# Nanobody edits against PilT

The target was twitching motility protein PilT from Eubacteriales.

Target sequence: MVGIICGQKGKGKTKFLLEQANEAAEKSNGSVVYLDKSSKHMFELNNKIRLINMKEYPIDSYDGVVGFISGLLSGNHDIDNVFFDNFLKVAGVEDDTSKISDFISVLDKVGGSDVKFTVCICLDKSELPDDVLDKITVAC

Starting nanobody, numbered sequentially rather than by an antibody scheme: QLQLVESGGGLVQAGGSMRLSCAASGTIFIGGMGWHRQAPGKQRELVAKIISGEPDYDDSVKGRFTISRDNTKNTVYLQMNSLKVEDTAVYYCAAPAGVGIYKLYWGQGTQVTVSS

Computed backbone of the complex, before any changes:
């Protein structure tokens, strides 16, 4: 299951993402993971949340990100929520919006019914592929 | 094992100043240090952080509080000026630690009470 927070840069997406991540950590009996390209938001996160700074890994391709997420979930079945900040950069899809739909589909497949994904996409609602519009939970 | 020990709290009159210190021992992630606070009946909130020498502040304290770090002593400071009664809280030192996967650690806290 995938939820989208969308909007252009500076429109408050990260604030909503952080609030939802902290709420999930309070309610979850499992593990909560927050993926980003930096550790700058570490201080805003509940200390039960595990932050992964993707910049520290030698991952430079979309396929590499898919493999990393698949390995993360297969290695820890207790993960029930995954939050993506800077989704376009983390997934390596900044220059090809058609890959947004593909990656959302991959997340649904690897997470199944056990993992909720919440992704922060730095695009206005009008710039998203039509087939993901029903997954938008917040448009900034 | 990371340990964070706060000191410098106490009672101060409104308009006064106070300096908090936090000494860190053990392995520290190089991602920075910071301060949170929790007022009675309220949720913990981030007050200030300093990452790679760059400070950042909550709007409620900007211009009044200054965070600084002495890397040679593994110590972070919070200089609090022009204190208000609403600054009354337990102040917690915070630092992230880990390798590849990170978690925020915080100390036991130090009480700051601002009287009118």
């Amino acid at each position: 299951m995938v939820g989208i927070i969308c909007g252009q840069k500076g429109k408050g997406k990260t604030k909503f993402l952080l609030e939802q991540a902290n709420e999930a950590a309070e309610k979850s009996n499992g593990s909560v993971v927050y993926l980003d390209k930096s550790s700058k938001h570490m201080f805003e996160l509940n200390n039960k949340i595990r932050l992964i700074n993707m910049k520290e890994y030698p991952i430079d391709s979309y396929d590499g990100v898919v493999g990393f997420i698949s390995g993360l979930l297969s290695g820890n079945h207790d993960i029930d929520n995954v939050f993506f900040d800077n989704f376009l950069k983390v997934a390596g899809v900044e220059d090809d919006t058609s890959k947004i739909s593909d990656f959302i589909s991959v997340l649904d497949k690897v997470g199944g019914s056990d993992v909720k994904f919440t992704v922060c996409i730095c695009l206005d609602k009008s710039e998203l592929p039509d087939d993901v519009l029903d997954k938008i939970t917040v448009a900034c | 094992q990371l340990q964070l020990v706060e000191s410098g709290g106490g009672l101060v009159q409104a308009g006064g100043s106070m300096r908090l210190s936090c000494a860190a021992s053990g392995t520290i992630f190089i991602g920075g240090m910071g301060w949170h606070r929790q007022a009675p009946g309220k949720q913990r909130e981030l007050v200030a952080k300093i990452i790679s020498g760059e400070p950042d502040y909550d709007d409620s304290v900007k211009g009044r509080f200054t965070i600084s770090r002495d890397n040679t002593k593994n110590t972070v400071y919070l200089q609090m000026n022009s204190l208000k009664v609403e600054d009354t809280a337990v102040y917690y030192c915070a630092a992230p630690a880990g390798v590849g996967i990170y978690k925020l650690y915080w100390g036991q806290g130090t009480q700051v009470t601002v009287s009118s």

All structures and binding effects described here were computed, not measured.

## Binder residues around target F43

Step 1 was A95Y in CDR3, where the alanine only grazed target F43. The edit yielded a binder predicted to grip the target less firmly than the starting design, which remained the reference. The variant could not be placed reliably on the target, perhaps because there was no room for a tyrosine ring.

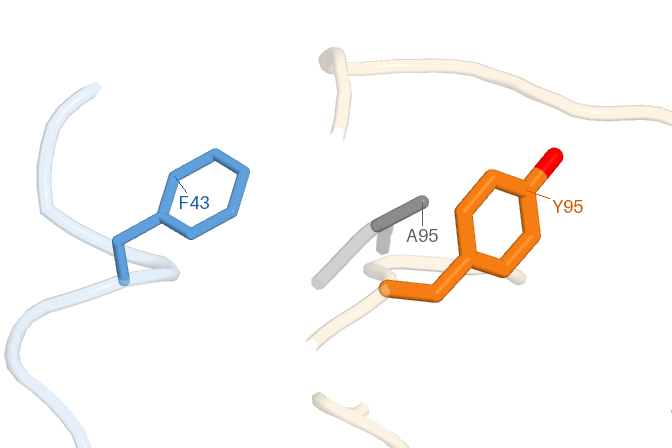
A95Y beside target F43, with the old side chain in gray, the new one in orange and the target in blue. Throughout, dashed lines are the polar contacts of just the one model drawn; the text follows the consensus of the predictions, so the two can differ.

Step 2, G34M, replaced a CDR1 glycine that lightly touched target F43. Its computed effect on binding was negative. No dependable pose emerged, and methionine may have crowded the space that glycine left open beside the ring.

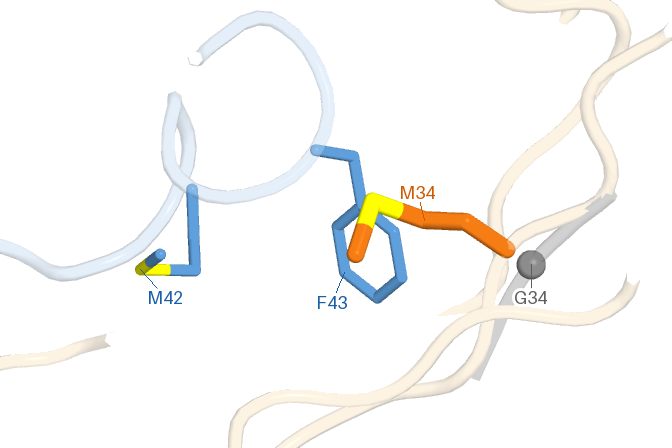
G34M, laid onto the earlier design's pose, with target M42 and F43.

Step 3, G31T/M33D, changed two CDR1 residues in marginal contact with target F43, of which G31 also brushed target S39. The pair was predicted to hurt binding. The modelled complex was uncertain. Position 33 usually points into a nanobody's core, where aspartate would fit poorly, but neither edit was tried alone.

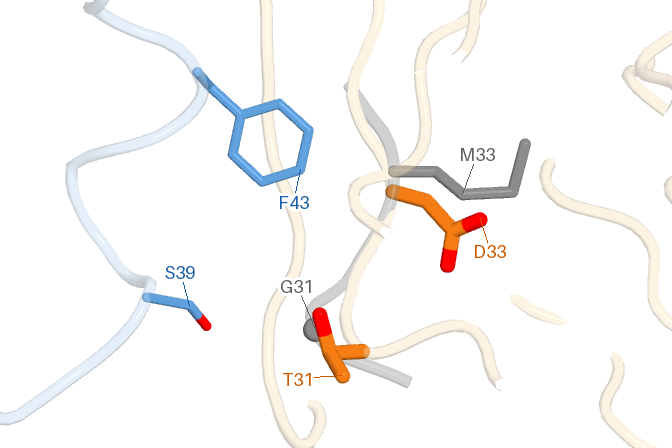
G31T/M33D with target S39 and F43.

Step 4 was K49V in CDR2. The lysine hydrogen-bonded to the backbone of target K40, lay against target F43 and formed a salt bridge with target E44. In the prediction, valine disfavored binding. Its contacts could not be resolved, but a short, branched side chain probably lacked the reach to replace those of lysine.

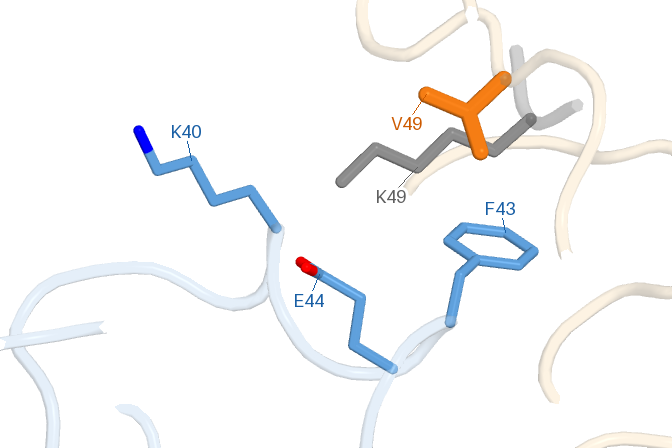
K49V with target K40, F43 and E44.

## CDR3 along the target's helices and strand

Step 5, P96A, replaced a proline that rested on the target's helical residues M42 and F43. I'd call it a predicted winner, and it became the reference. Alanine kept both contacts, while binder L46 lost its packing against target E44. The contacts did not explain the gain, although removing proline may have let the loop settle more comfortably.

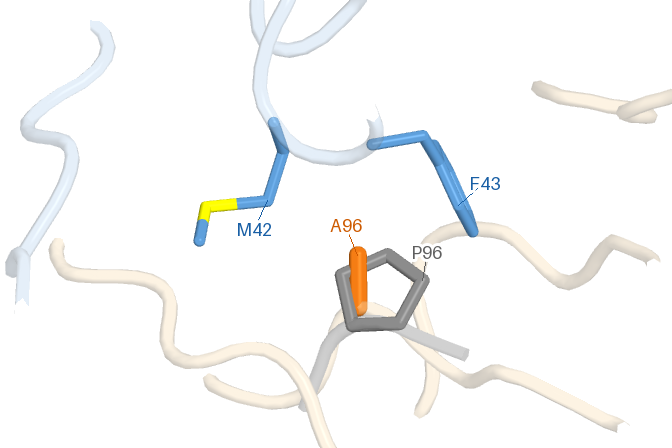
P96A with target M42 and F43.

Step 6 was Y102H. The tyrosine packed against target M42, L51, N53 and E56, hydrogen-bonded to E56, and shared a backbone hydrogen bond with strand residue L51. The resulting binder was expected to hold the target far less firmly than the reference. No convincing pose was found. Histidine is shorter and more polar, and probably could not reproduce both the packing and the bond to target E56.

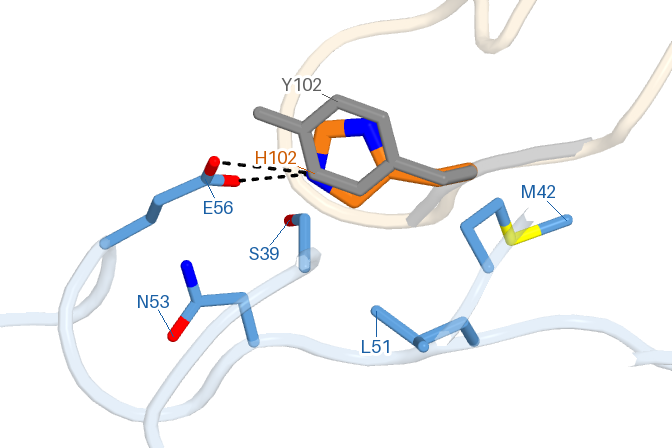
Y102H with target S39, M42, L51, N53 and E56.

Step 7 was V99Y/K103R. Binder V99 scarcely reached target E56, while binder K103 lay against target R50 despite their like charges. The modelled effect on binding was positive, and both edits entered the reference. Y99 packed against target E56, and R103 kept the same relationship with target R50 as the lysine. Added aromatic surface or stacking between the arginines could have helped, but their contributions were not separated.

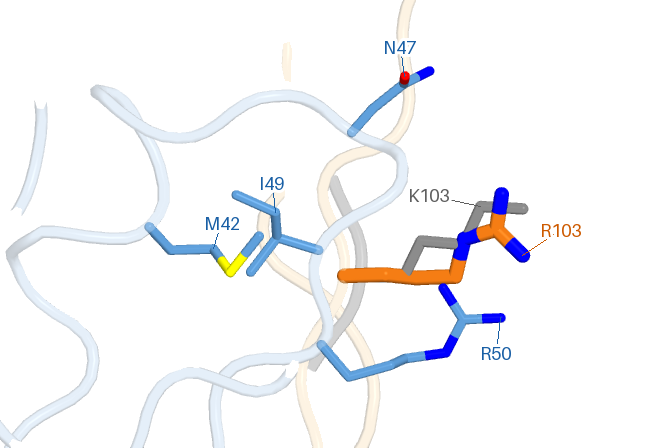
K103R with target M42, N47, I49 and R50.

## The CDR loops around target S39 to N47

Step 8, I51V/L104M, changed two hydrophobic residues. I51 in CDR2 touched target K40 and F43, and L104 in CDR3 touched target M42, F43 and N47. By computation, the combination hurt binding. V51 kept its partners, but M104 and framework W106 both lost target N47, and binder R103 parted from target R50. Binder K49 regained its salt bridge with target E44, which apparently did not offset the looser packing. Neither edit could be blamed individually.

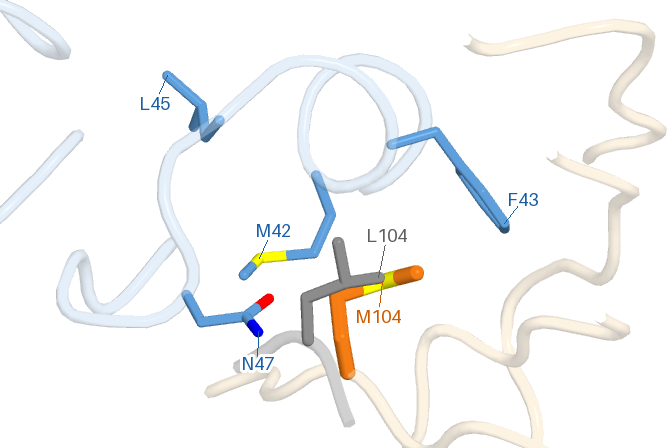
L104M with target M42, F43, L45 and N47.

Step 9 was K49Y. In the reference, this lysine bonded to the backbone of target K40 and leaned on target F43, without a salt bridge to E44. Tyrosine had a roughly neutral influence on predicted binding and was not kept. It packed against target K40 and F43 but lost the hydrogen bond. Taken with K49V, this suggested that reach mattered more than charge here.

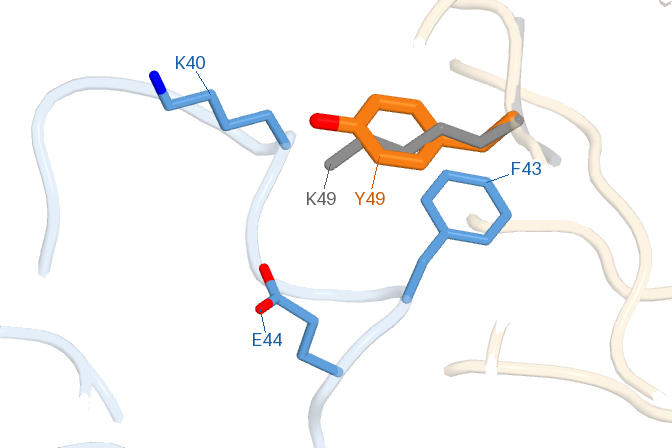
K49Y with target K40, F43 and E44.

Step 10, I51E, put a carboxylate where isoleucine had contacted target K40 and F43. I'd call it a loser by a wide predicted margin. Glutamate retained only the F43 contact and formed no salt bridge with target K40. The likely cost was stripping water from an unpaired charge beside a nonpolar ring.

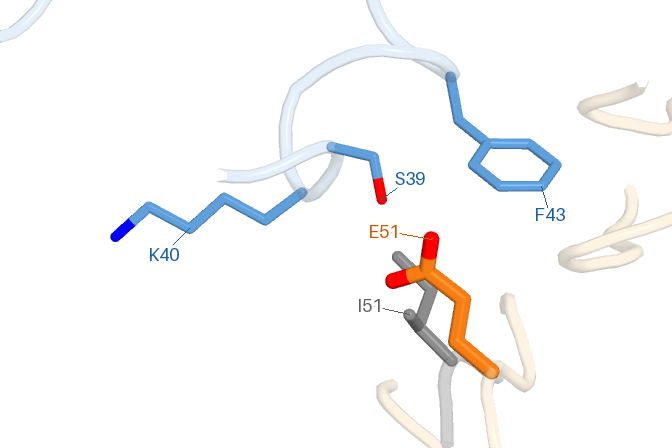
I51E with target S39, K40 and F43.

Step 11 was G31L, at a CDR1 glycine that had no consistent target contact in the reference. It yielded a binder predicted to grip more firmly, and was carried forward. Leucine only brushed target S39. Elsewhere, binder G100 traded backbone hydrogen bonds with target N53 and E56 for one with target Y57, and binder I51 lost contact with target K40. So little direct contact did not account for the gain, which may have come from a shift in loop shape or seating.

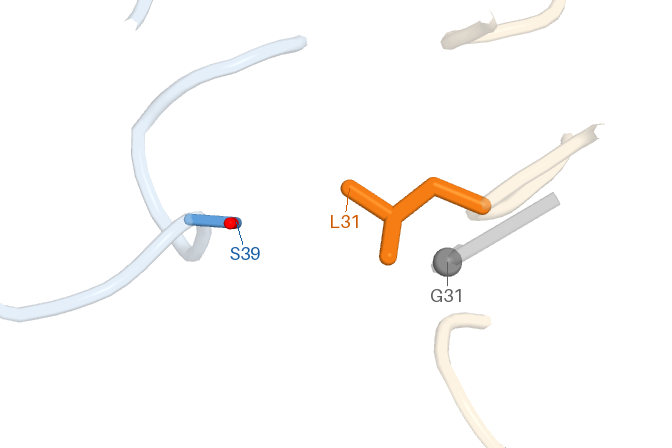
G31L with target S39.

## The hydrophobic contacts of CDR3 and their neighbors

Step 12 was G34V/L104M. Binder G34 sat at the edge of target F43, and L104 covered target M42, F43 and N47. The predicted effect on binding was strongly negative, and no reliable pose resulted. Crowding at position 34 would agree with G34M, but L104M had also been part of an unfavorable pair, so either edit or both could have contributed.

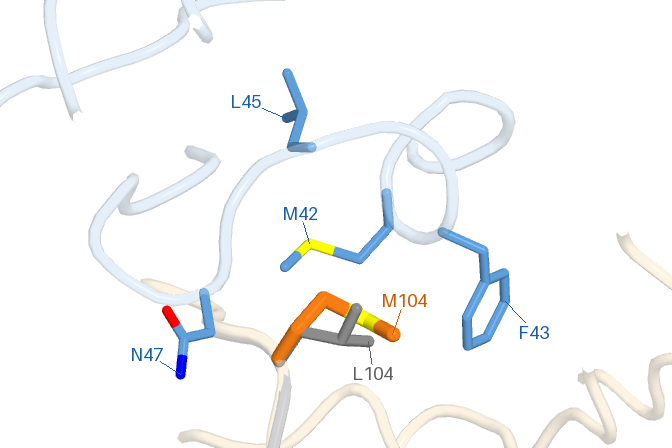
L104M with target M42, F43, L45 and N47.

Step 13 was Y102I/L104T. The tyrosine paired with the backbone of target L51 and held target E56 through packing and a hydrogen bond, while the leucine lay across target M42, F43 and N47. The pair hurt computed binding severely. The variant had no well-defined position on the target. Both side chains became smaller, which plausibly weakened two anchoring points at once.

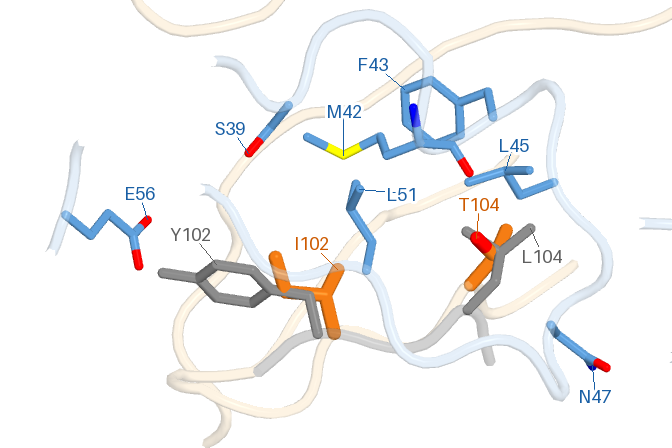
Y102I/L104T with target residues including M42, F43, N47, L51 and E56.

Step 14, L104K, changed only the leucine that met target M42, F43 and N47. In the model, it disfavored binding. Lysine still packed against target F43 and N47 and added hydrogen bonds to the backbone of target F43 and L45, but lost M42. The new bonds probably did not repay the lost hydrophobic contact and the partial burial of a charge.

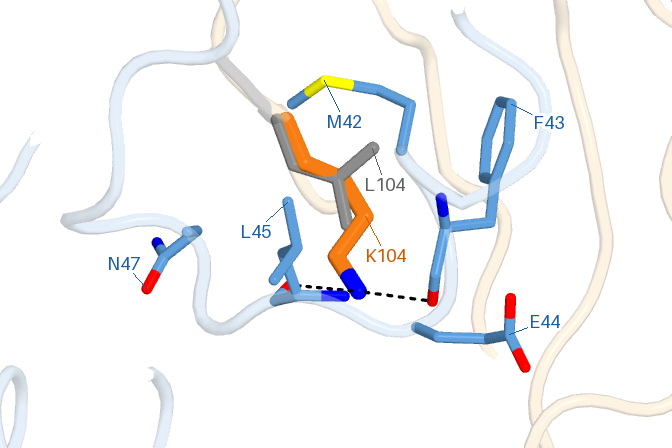
L104K with target M42, F43, E44, L45 and N47.

Step 15 was A96K/I101T. The alanine sat against target M42 and F43, and the isoleucine against target strand residues R50 and I52. I'd call the pair a heavy loser for predicted binding. Its pose was too uncertain to assign contacts. A long, charged residue facing the hydrophobic patch and reduced packing on the strand were both possible causes.

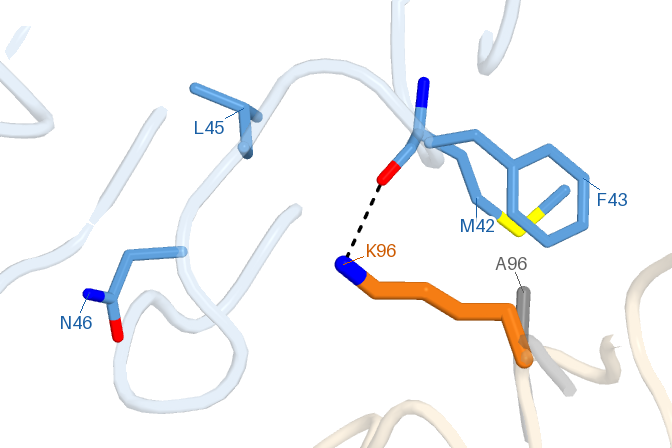
A96K with target M42, F43, L45 and N46.

## The interface as a whole

The best design carried G31L/P96A/V99Y/K103R. It was predicted to bind far better than the starting nanobody, with moderate confidence in the modelled interface.

Final sequence: QLQLVESGGGLVQAGGSMRLSCAASGTIFILGMGWHRQAPGKQRELVAKIISGEPDYDDSVKGRFTISRDNTKNTVYLQMNSLKVEDTAVYYCAAAAGYGIYRLYWGQGTQVTVSS

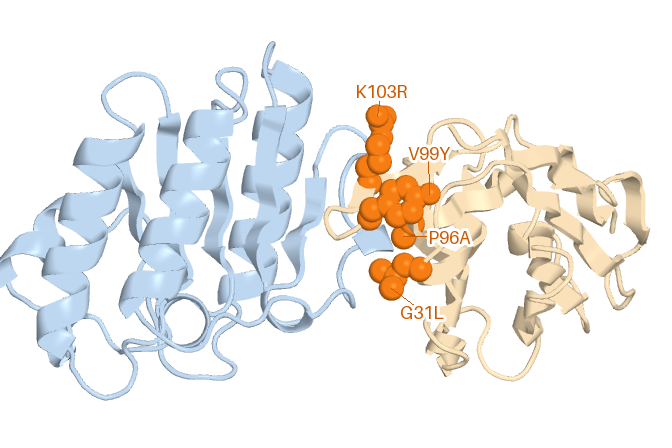
The final complex, with the target in pale blue, the binder in pale orange and the side chains of G31L/P96A/V99Y/K103R as orange spheres.

The predictions favored a largely nonpolar enclosure for target F43, built from binder H36, L46, K49, I51, A94, A96 and L104, with H36 and K49 also hydrogen-bonding to the target backbone. Within it, they preferred a small alanine at 96, hydrophobic isoleucine at 51 and a long side chain, lysine or tyrosine, at 49. Leucine suited 104, where it reached target M42 and joined binder W106 against target N47.

Along the target's strand, the favored design used hydrophobic I101 against target R50 and I52, tyrosine at 102 to engage target L51 and E56, and the G100 backbone to bond with target Y57. Binder Y99 and R103 were supported only as a pair, and leucine at 31 seemed to help indirectly.

The predictions argued against bulky residues at binder positions 34 and 95, shorter ones at 49 and 102, and new charges at 51 and 104 beside target F43. Charges at 33 and 96 also looked best avoided, though that evidence came only from paired edits.